Designing a minibinder for a MoaD/ThiS family protein

The target is a MoaD/ThiS family protein from Thermanaeromonas, and the binder has 68 residues. Every structure and binding effect described here is predicted by computation, not measured.

Target sequence: MSTLKVDVRLYATLSKYSPAGGESRSFTMEVERGTTLAQLYEILRIPPGEIKQAFINGRRVEEDYVLQDKDEIGVFPPVAGG

Starting design: SLEEAENAIAEKYKKRLMRMIKLIDRIAVKLGISEKDTERLRRAAMRAIMAAQDKELDAAKEAYKKAQ

Predicted complex (target, then binder):
């Protein structure tokens, strides 16, 4: 297949980058096979300078990670909140 | 504020996820659990923690709404 479906959750301040403008922190996306996490961020319009940490399927991943079909992605802001 | 509550909740569950994954990895080495089974445990732990986080976030929104 040329496209994949991934489940995305953007937490805290990152939820403003969801397709519904923060109405939903959780959504499904279709991406082309070979799409990296960095490219996913570009599609969502998350700035490269935005500090974030991603976990996919229970593993911490870097931005060069190549997405796989049905990946479960959680993206968190930095640890120090205040 | 709701934003402050959401940030605190996200930080709490991120730390919890990191600790749980570390524990799973340590147990997998100790007991000789296959990488395939370890991955299944990591996915299950992540699902459980994110479900708990979502529940707490929804509760925080309800509490904030009632305080308005």
């Amino acid at each position: 297949m040329s496209t994949l479906k991934v489940d995305v959750r953007l937490y805290a301040t990152l939820s403003k980058y969801s397709p519904a403008g923060g109405e939903s922190r959780s959504f499904t996306m279709e991406v082309e096979r070979g799409t990296t996490l960095a490219q996913l961020y570009e599609i969502l319009r998350i700035p490269p300078g935005e500090i974030k940490q991603a976990f996919i399927n229970g593993r911490r991943v870097e931005e060069d990670y190549v997405l796989q079909d049905k990946d479960e992605i959680g993206v968190f802001p930095p640890v120090a909140g205040g | 504020s709701l934003e402050e509550a959401e940030n605190a909740i996200a930080e709490k569950y991120k730390k919890r996820l990191m600790r749980m994954i570390k524990l799973i990895d340590r147990i997998a080495v100790k007991l000789g659990i296959s990488e395939k089974d370890t991955e299944r445990l990591r996915r299950a732990a992540m699902r459980a923690i994110m479900a708990a986080q979502d529940k707490e976030l929804d509760a925080a929104k309800e509490a904030y709404k009632k305080a308005q």

The binder starts with two helices against the target. On helix 1, K14, L17 and M18 meet target F55. On helix 2, M46 lies against the target's strands, M50 touches target R9, Y11 and F76, and charged residues pair with target R9, R25, R59 and E72. Each variant is compared with the parent sequence, meaning the best design so far. Mutations always refer to the binder.

1. Problem: What happens to binding with R42M and L57I? Solution: It is predicted to get much weaker. On helix 2, R42 rests against target G58 and R59, and L57 against target Y11 and R25. The variant removes a charge at one site and adds branching near the backbone at the other. It has no reliable pose, and neither mutation can be singled out. The parent sequence stays.

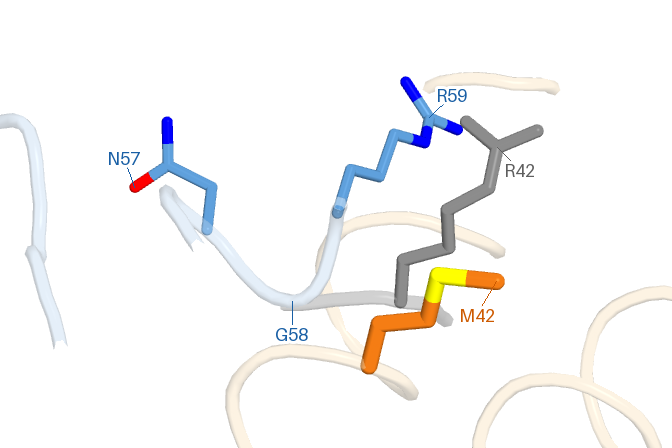
R42M beside target N57, G58 and R59, with the old side chain gray, the new one orange and target residues blue. The close-ups each come from a single predicted structure, whose polar contacts are dashed; a bond that most other predictions lack is treated as absent in the text.

2. Problem: Determine whether binding rises after M46K. Solution: No, predicted binding falls sharply. M46, in the middle of helix 2, fits against target F55, N57, G58 and I73. With lysine, the binder finds no convincing placement, perhaps because this snug site poorly accommodates a charge. The mutation is dropped.

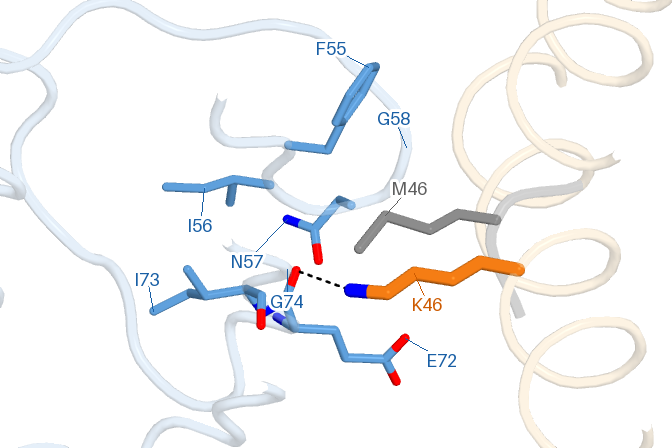
M46K with target F55 to G58 and E72 to G74.

3. Problem: Are E11I and R42K together a gain, a loss or a wash? Solution: A wash, as modelled. On helix 1, position 11 trades contact with target V79 for a glancing touch on target P78. K42 keeps target G58 but leaves the like-charged target R59. These shifts may be minor or may cancel, and neither mutation is kept.

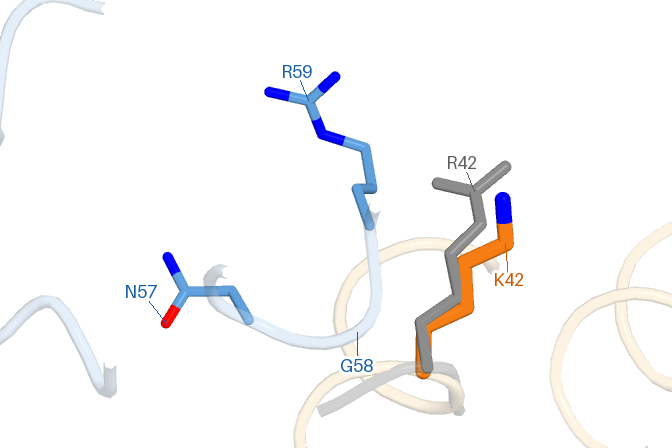
R42K with target N57, G58 and R59.

4. Problem: Does M46I reduce the binder's hold on the target? Solution: Yes, the predicted hold is greatly reduced, and no dependable pose remains. Isoleucine is hydrophobic like methionine, but it is shorter and branches next to the backbone. That shape may not fit beside target F55 and G58. M46 stays.

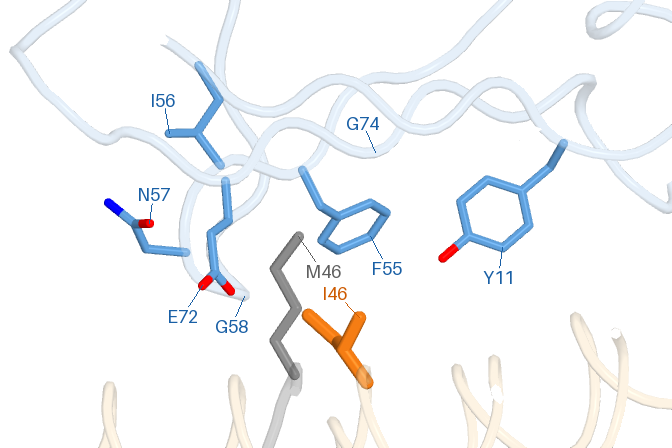
M46I with target Y11, F55 to G58, E72 and G74.

5. Problem: True or false: with Q53I, the variant binds less well than the parent sequence. Solution: False; it is expected to bind about as well. On helix 2, I53 keeps glutamine's contact with target Y11 and adds target F76. However, binder M50 loses target F76, and binder D54 loses its hydrogen bond to target Y11. The exchange seems even, and Q53I is not kept.

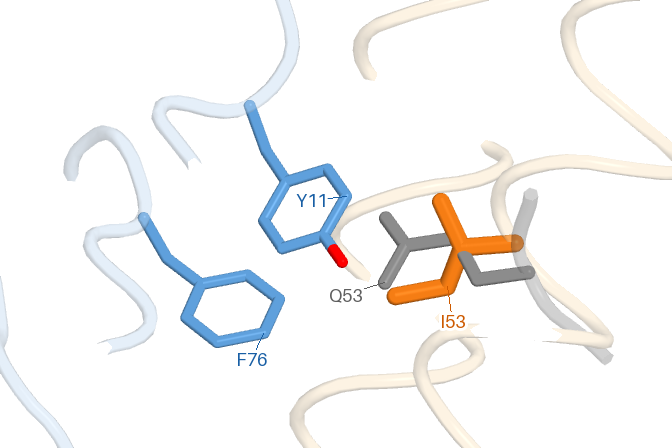
Q53I with target Y11 and F76.

6. Problem: Would the E11D, K14R variant bind more weakly or more strongly? Solution: Probably neither; the predictions are roughly equal. D11 still touches target V79. R14 retains target F76 and the hydrogen bond to target Q53, and reaches target K52, but gives up target F55 and the backbone of target P77. Binder D54 also loses its bonds to target R9 and Y11. The parent sequence stands.

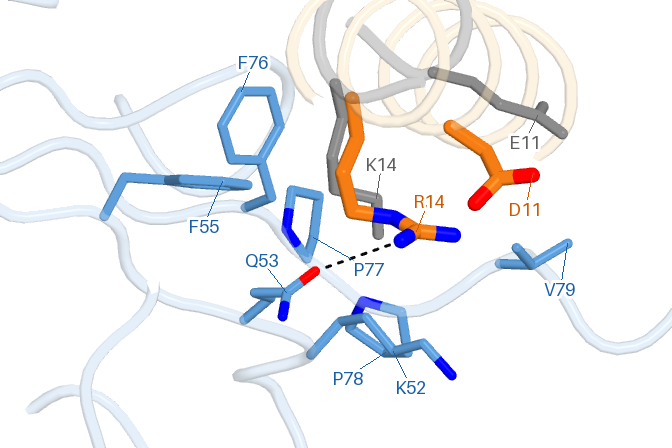
K14R and E11D with target K52, Q53, F55 and F76 to V79.

7. Problem: What happens to binding with E35R? Solution: It gets weaker in the prediction. E35, early in helix 2, forms a salt bridge with target R59, whereas R35 makes no lasting contact. Replacing an attraction with a like charge plausibly explains the loss. E35 stays.

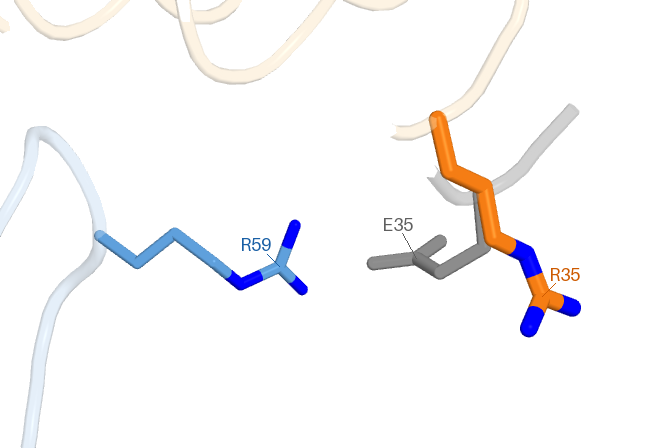
E35R with target R59.

8. Problem: Determine whether binding rises after M46T. Solution: No, computed binding drops steeply, with no trustworthy pose. Threonine is short and, like isoleucine, branches next to the backbone. It probably cannot span methionine's site between target F55 and I73. The mutation is discarded.

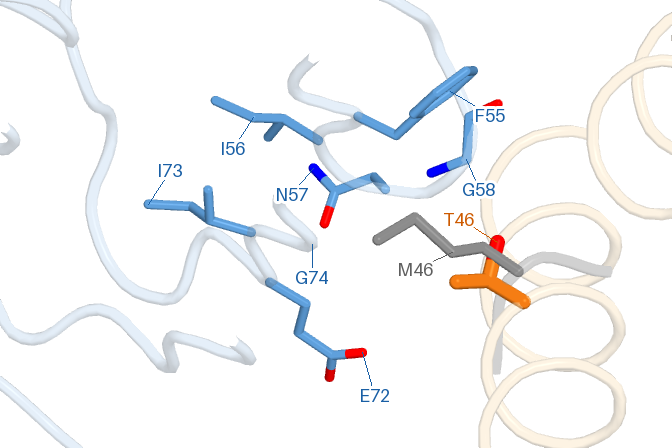
M46T with target F55 to G58 and E72 to G74.

9. Problem: Is D54I a gain, a loss or a wash? Solution: A predicted loss. D54, on helix 2, forms salt bridges with target R9 and R25 and a hydrogen bond with target Y11. I54 merely leans on target R25, and binder L57 loses target Y11 and R25. This arginine-rich patch appears to prefer an acid, so D54 stays.

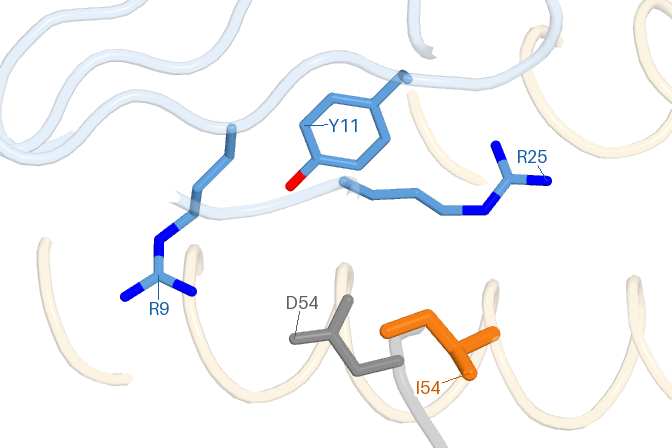
D54I with target R9, Y11 and R25.

10. Problem: Do M46K and M50Q together reduce the binder's hold? Solution: Yes, the modelled hold is far weaker. Both methionines on this face of helix 2 become polar, and the complex has no credible arrangement. M46K does as much alone, so this says little about Q50. Neither is kept.

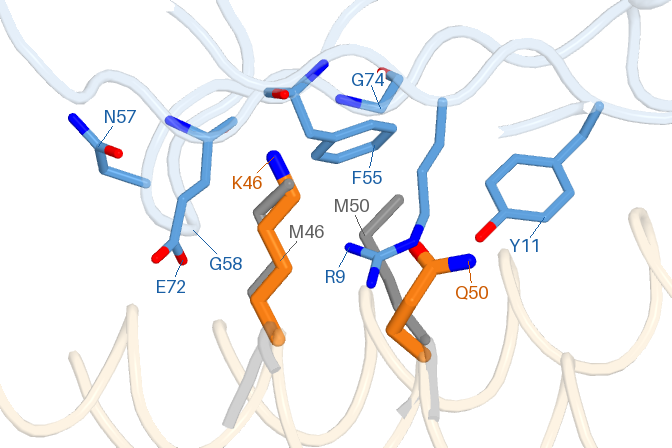
M46K and M50Q, laid onto the earlier design's pose, with target R9, Y11, F55, N57, G58, E72 and G74.

11. Problem: True or false: with M50A, the variant binds less well than the parent sequence. Solution: False; it is predicted to bind better. A50 keeps target R9 but gives up target Y11 and F76. Elsewhere, binder L17 gains target F76 and binder R43 bonds to the backbone of target K70. Both changes also occur in variant 6, so contacts alone do not explain the gain. Less bulk may let the helix settle more comfortably. This becomes the parent sequence.

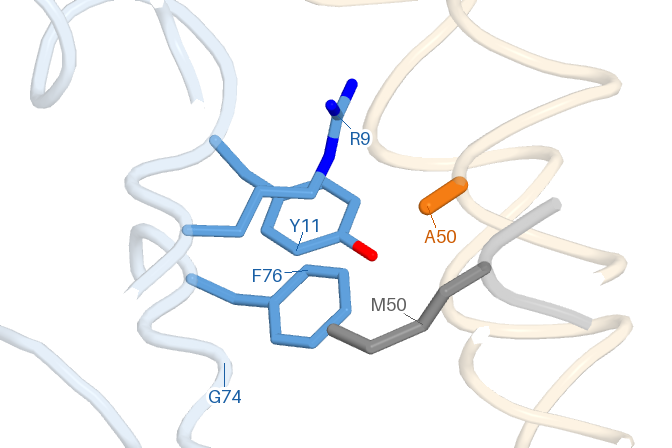
M50A with target R9, Y11, G74 and F76.

12. Problem: Would the K14R variant bind more weakly or more strongly? Solution: More strongly, by prediction. R14 preserves lysine's hydrogen bond to target Q53 and its contacts with target F55 and F76. Its broader tip also lies against target Q53 and K52, despite the latter's like charge, while binder N7 gains a hydrogen bond to target T13. Variant 6 includes E11D and still has M50, either of which might mask the benefit. K14R is carried forward.

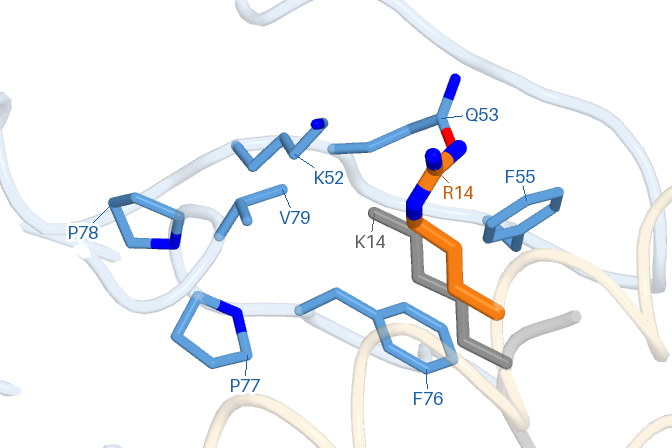
K14R with target K52, Q53, F55 and F76 to V79.

13. Problem: What happens to binding with E3D and M46Q? Solution: It is predicted to improve. D3, at the start of helix 1, still touches target T13. Q46 replaces methionine's packing with hydrogen bonds to the backbone of target G58 and E72. Unlike lysine, isoleucine or threonine, glutamine is both uncharged and unbranched near the backbone, which may be why it fits. Credit cannot be divided between the mutations, and both are kept.

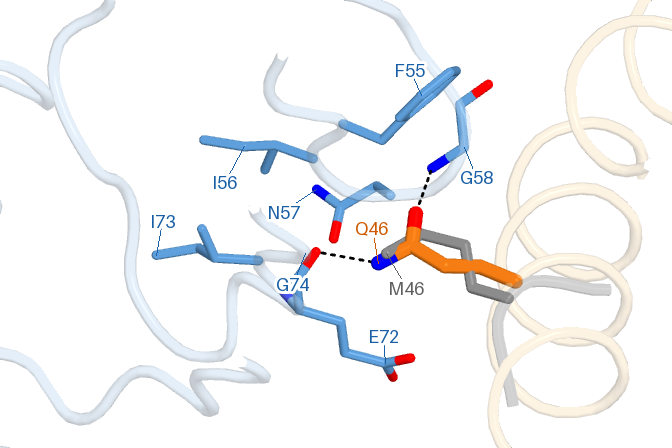
M46Q with target F55 to G58 and E72 to G74.

14. Problem: Determine whether binding rises after R14N and R42Q. Solution: No, it is expected to fall a long way, and the pose becomes uncertain. Asparagine is probably too short to cover target K52, Q53, F55 and F76 as R14 does. R42Q also shortens and neutralizes the side chain beside target G58 and R59. Either could be responsible, and both are dropped.

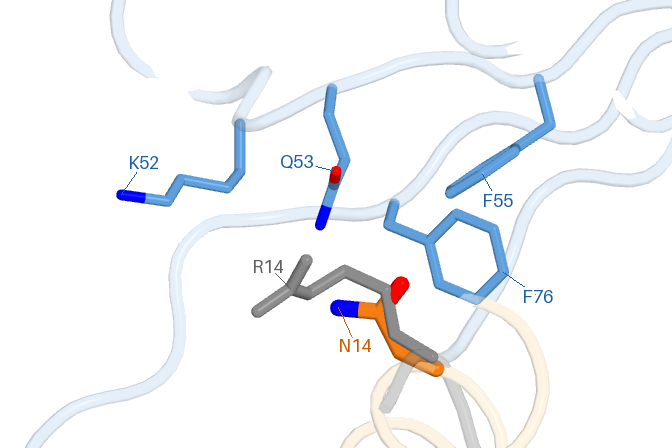
R14N with target K52, Q53, F55 and F76.

15. Problem: Is Q53A a gain, a loss or a wash? Solution: A computed gain. A53 loses glutamine's hydrogen bond to target R9 but still touches target Y11. The backbone of binder A50 now bonds to target R9 and Y11, and binder E11 forms a salt bridge with target K52. Alanine may permit a closer approach than glutamine or the earlier isoleucine. Q53A joins the parent sequence.

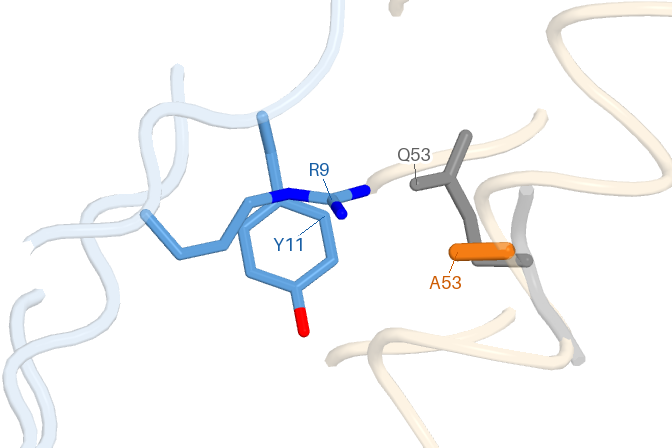
Q53A with target R9 and Y11.

16. Problem: Does R43Y reduce the binder's hold? Solution: Yes, the predicted hold is reduced. R43, on helix 2, forms a salt bridge with target E72 and hydrogen bonds to target N57 and the backbone of target K70. Y43 contacts only target E72, hydrogen bonding without the charge pairing. The bonds from binder A50 and E11 also disappear. Arginine's charge and reach seem to suit this site, and R43 stays.

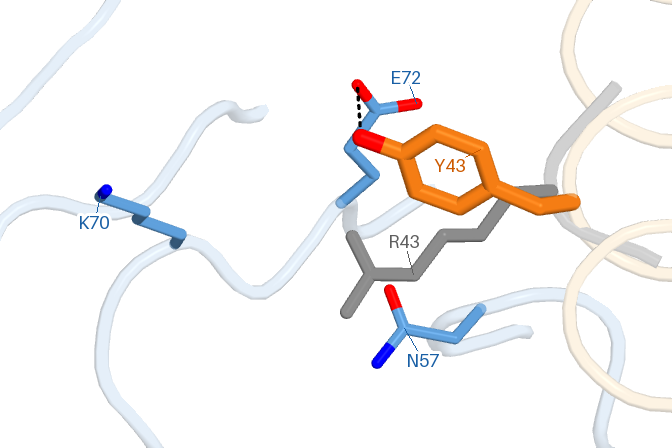
R43Y with target N57, K70 and E72.

The best design is variant 15, carrying E3D, K14R, M46Q, M50A and Q53A. It is predicted to bind far better than the start, with a confidently modelled interface.

Final design: SLDEAENAIAEKYRKRLMRMIKLIDRIAVKLGISEKDTERLRRAAQRAIAAAADKELDAAKEAYKKAQ

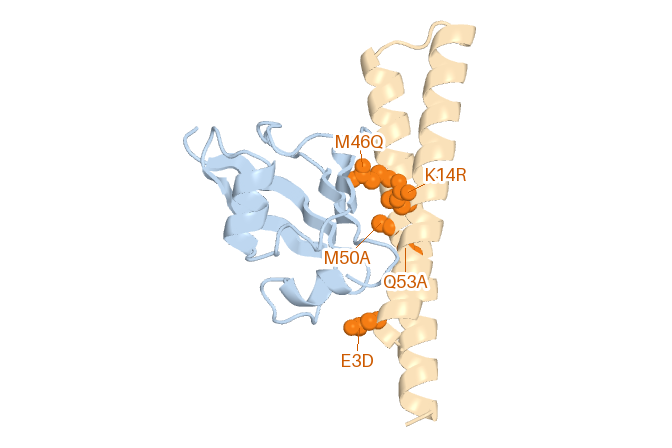
The final complex, with the target pale blue, the binder pale orange and side chains that differ from the start as orange spheres.

For this target, the predictions favor arginine at binder position 14 against target Q53, F55 and F76, with hydrophobic L17 and M18 alongside. Position 46 suits a long, neutral side chain, methionine or glutamine, while lysine, isoleucine and threonine fare very poorly. Positions 50 and 53 do best with alanine facing target R9 and Y11.

The predictions also favor complementary charges: binder R43 by target E72, and binder D54 by target R9 and R25. Avoid tyrosine at 43, isoleucine at 54 and arginine at 35, although E35's salt bridge is absent from the final model. Keeping a positive side chain at 42 is prudent, but that position is only ever changed alongside another.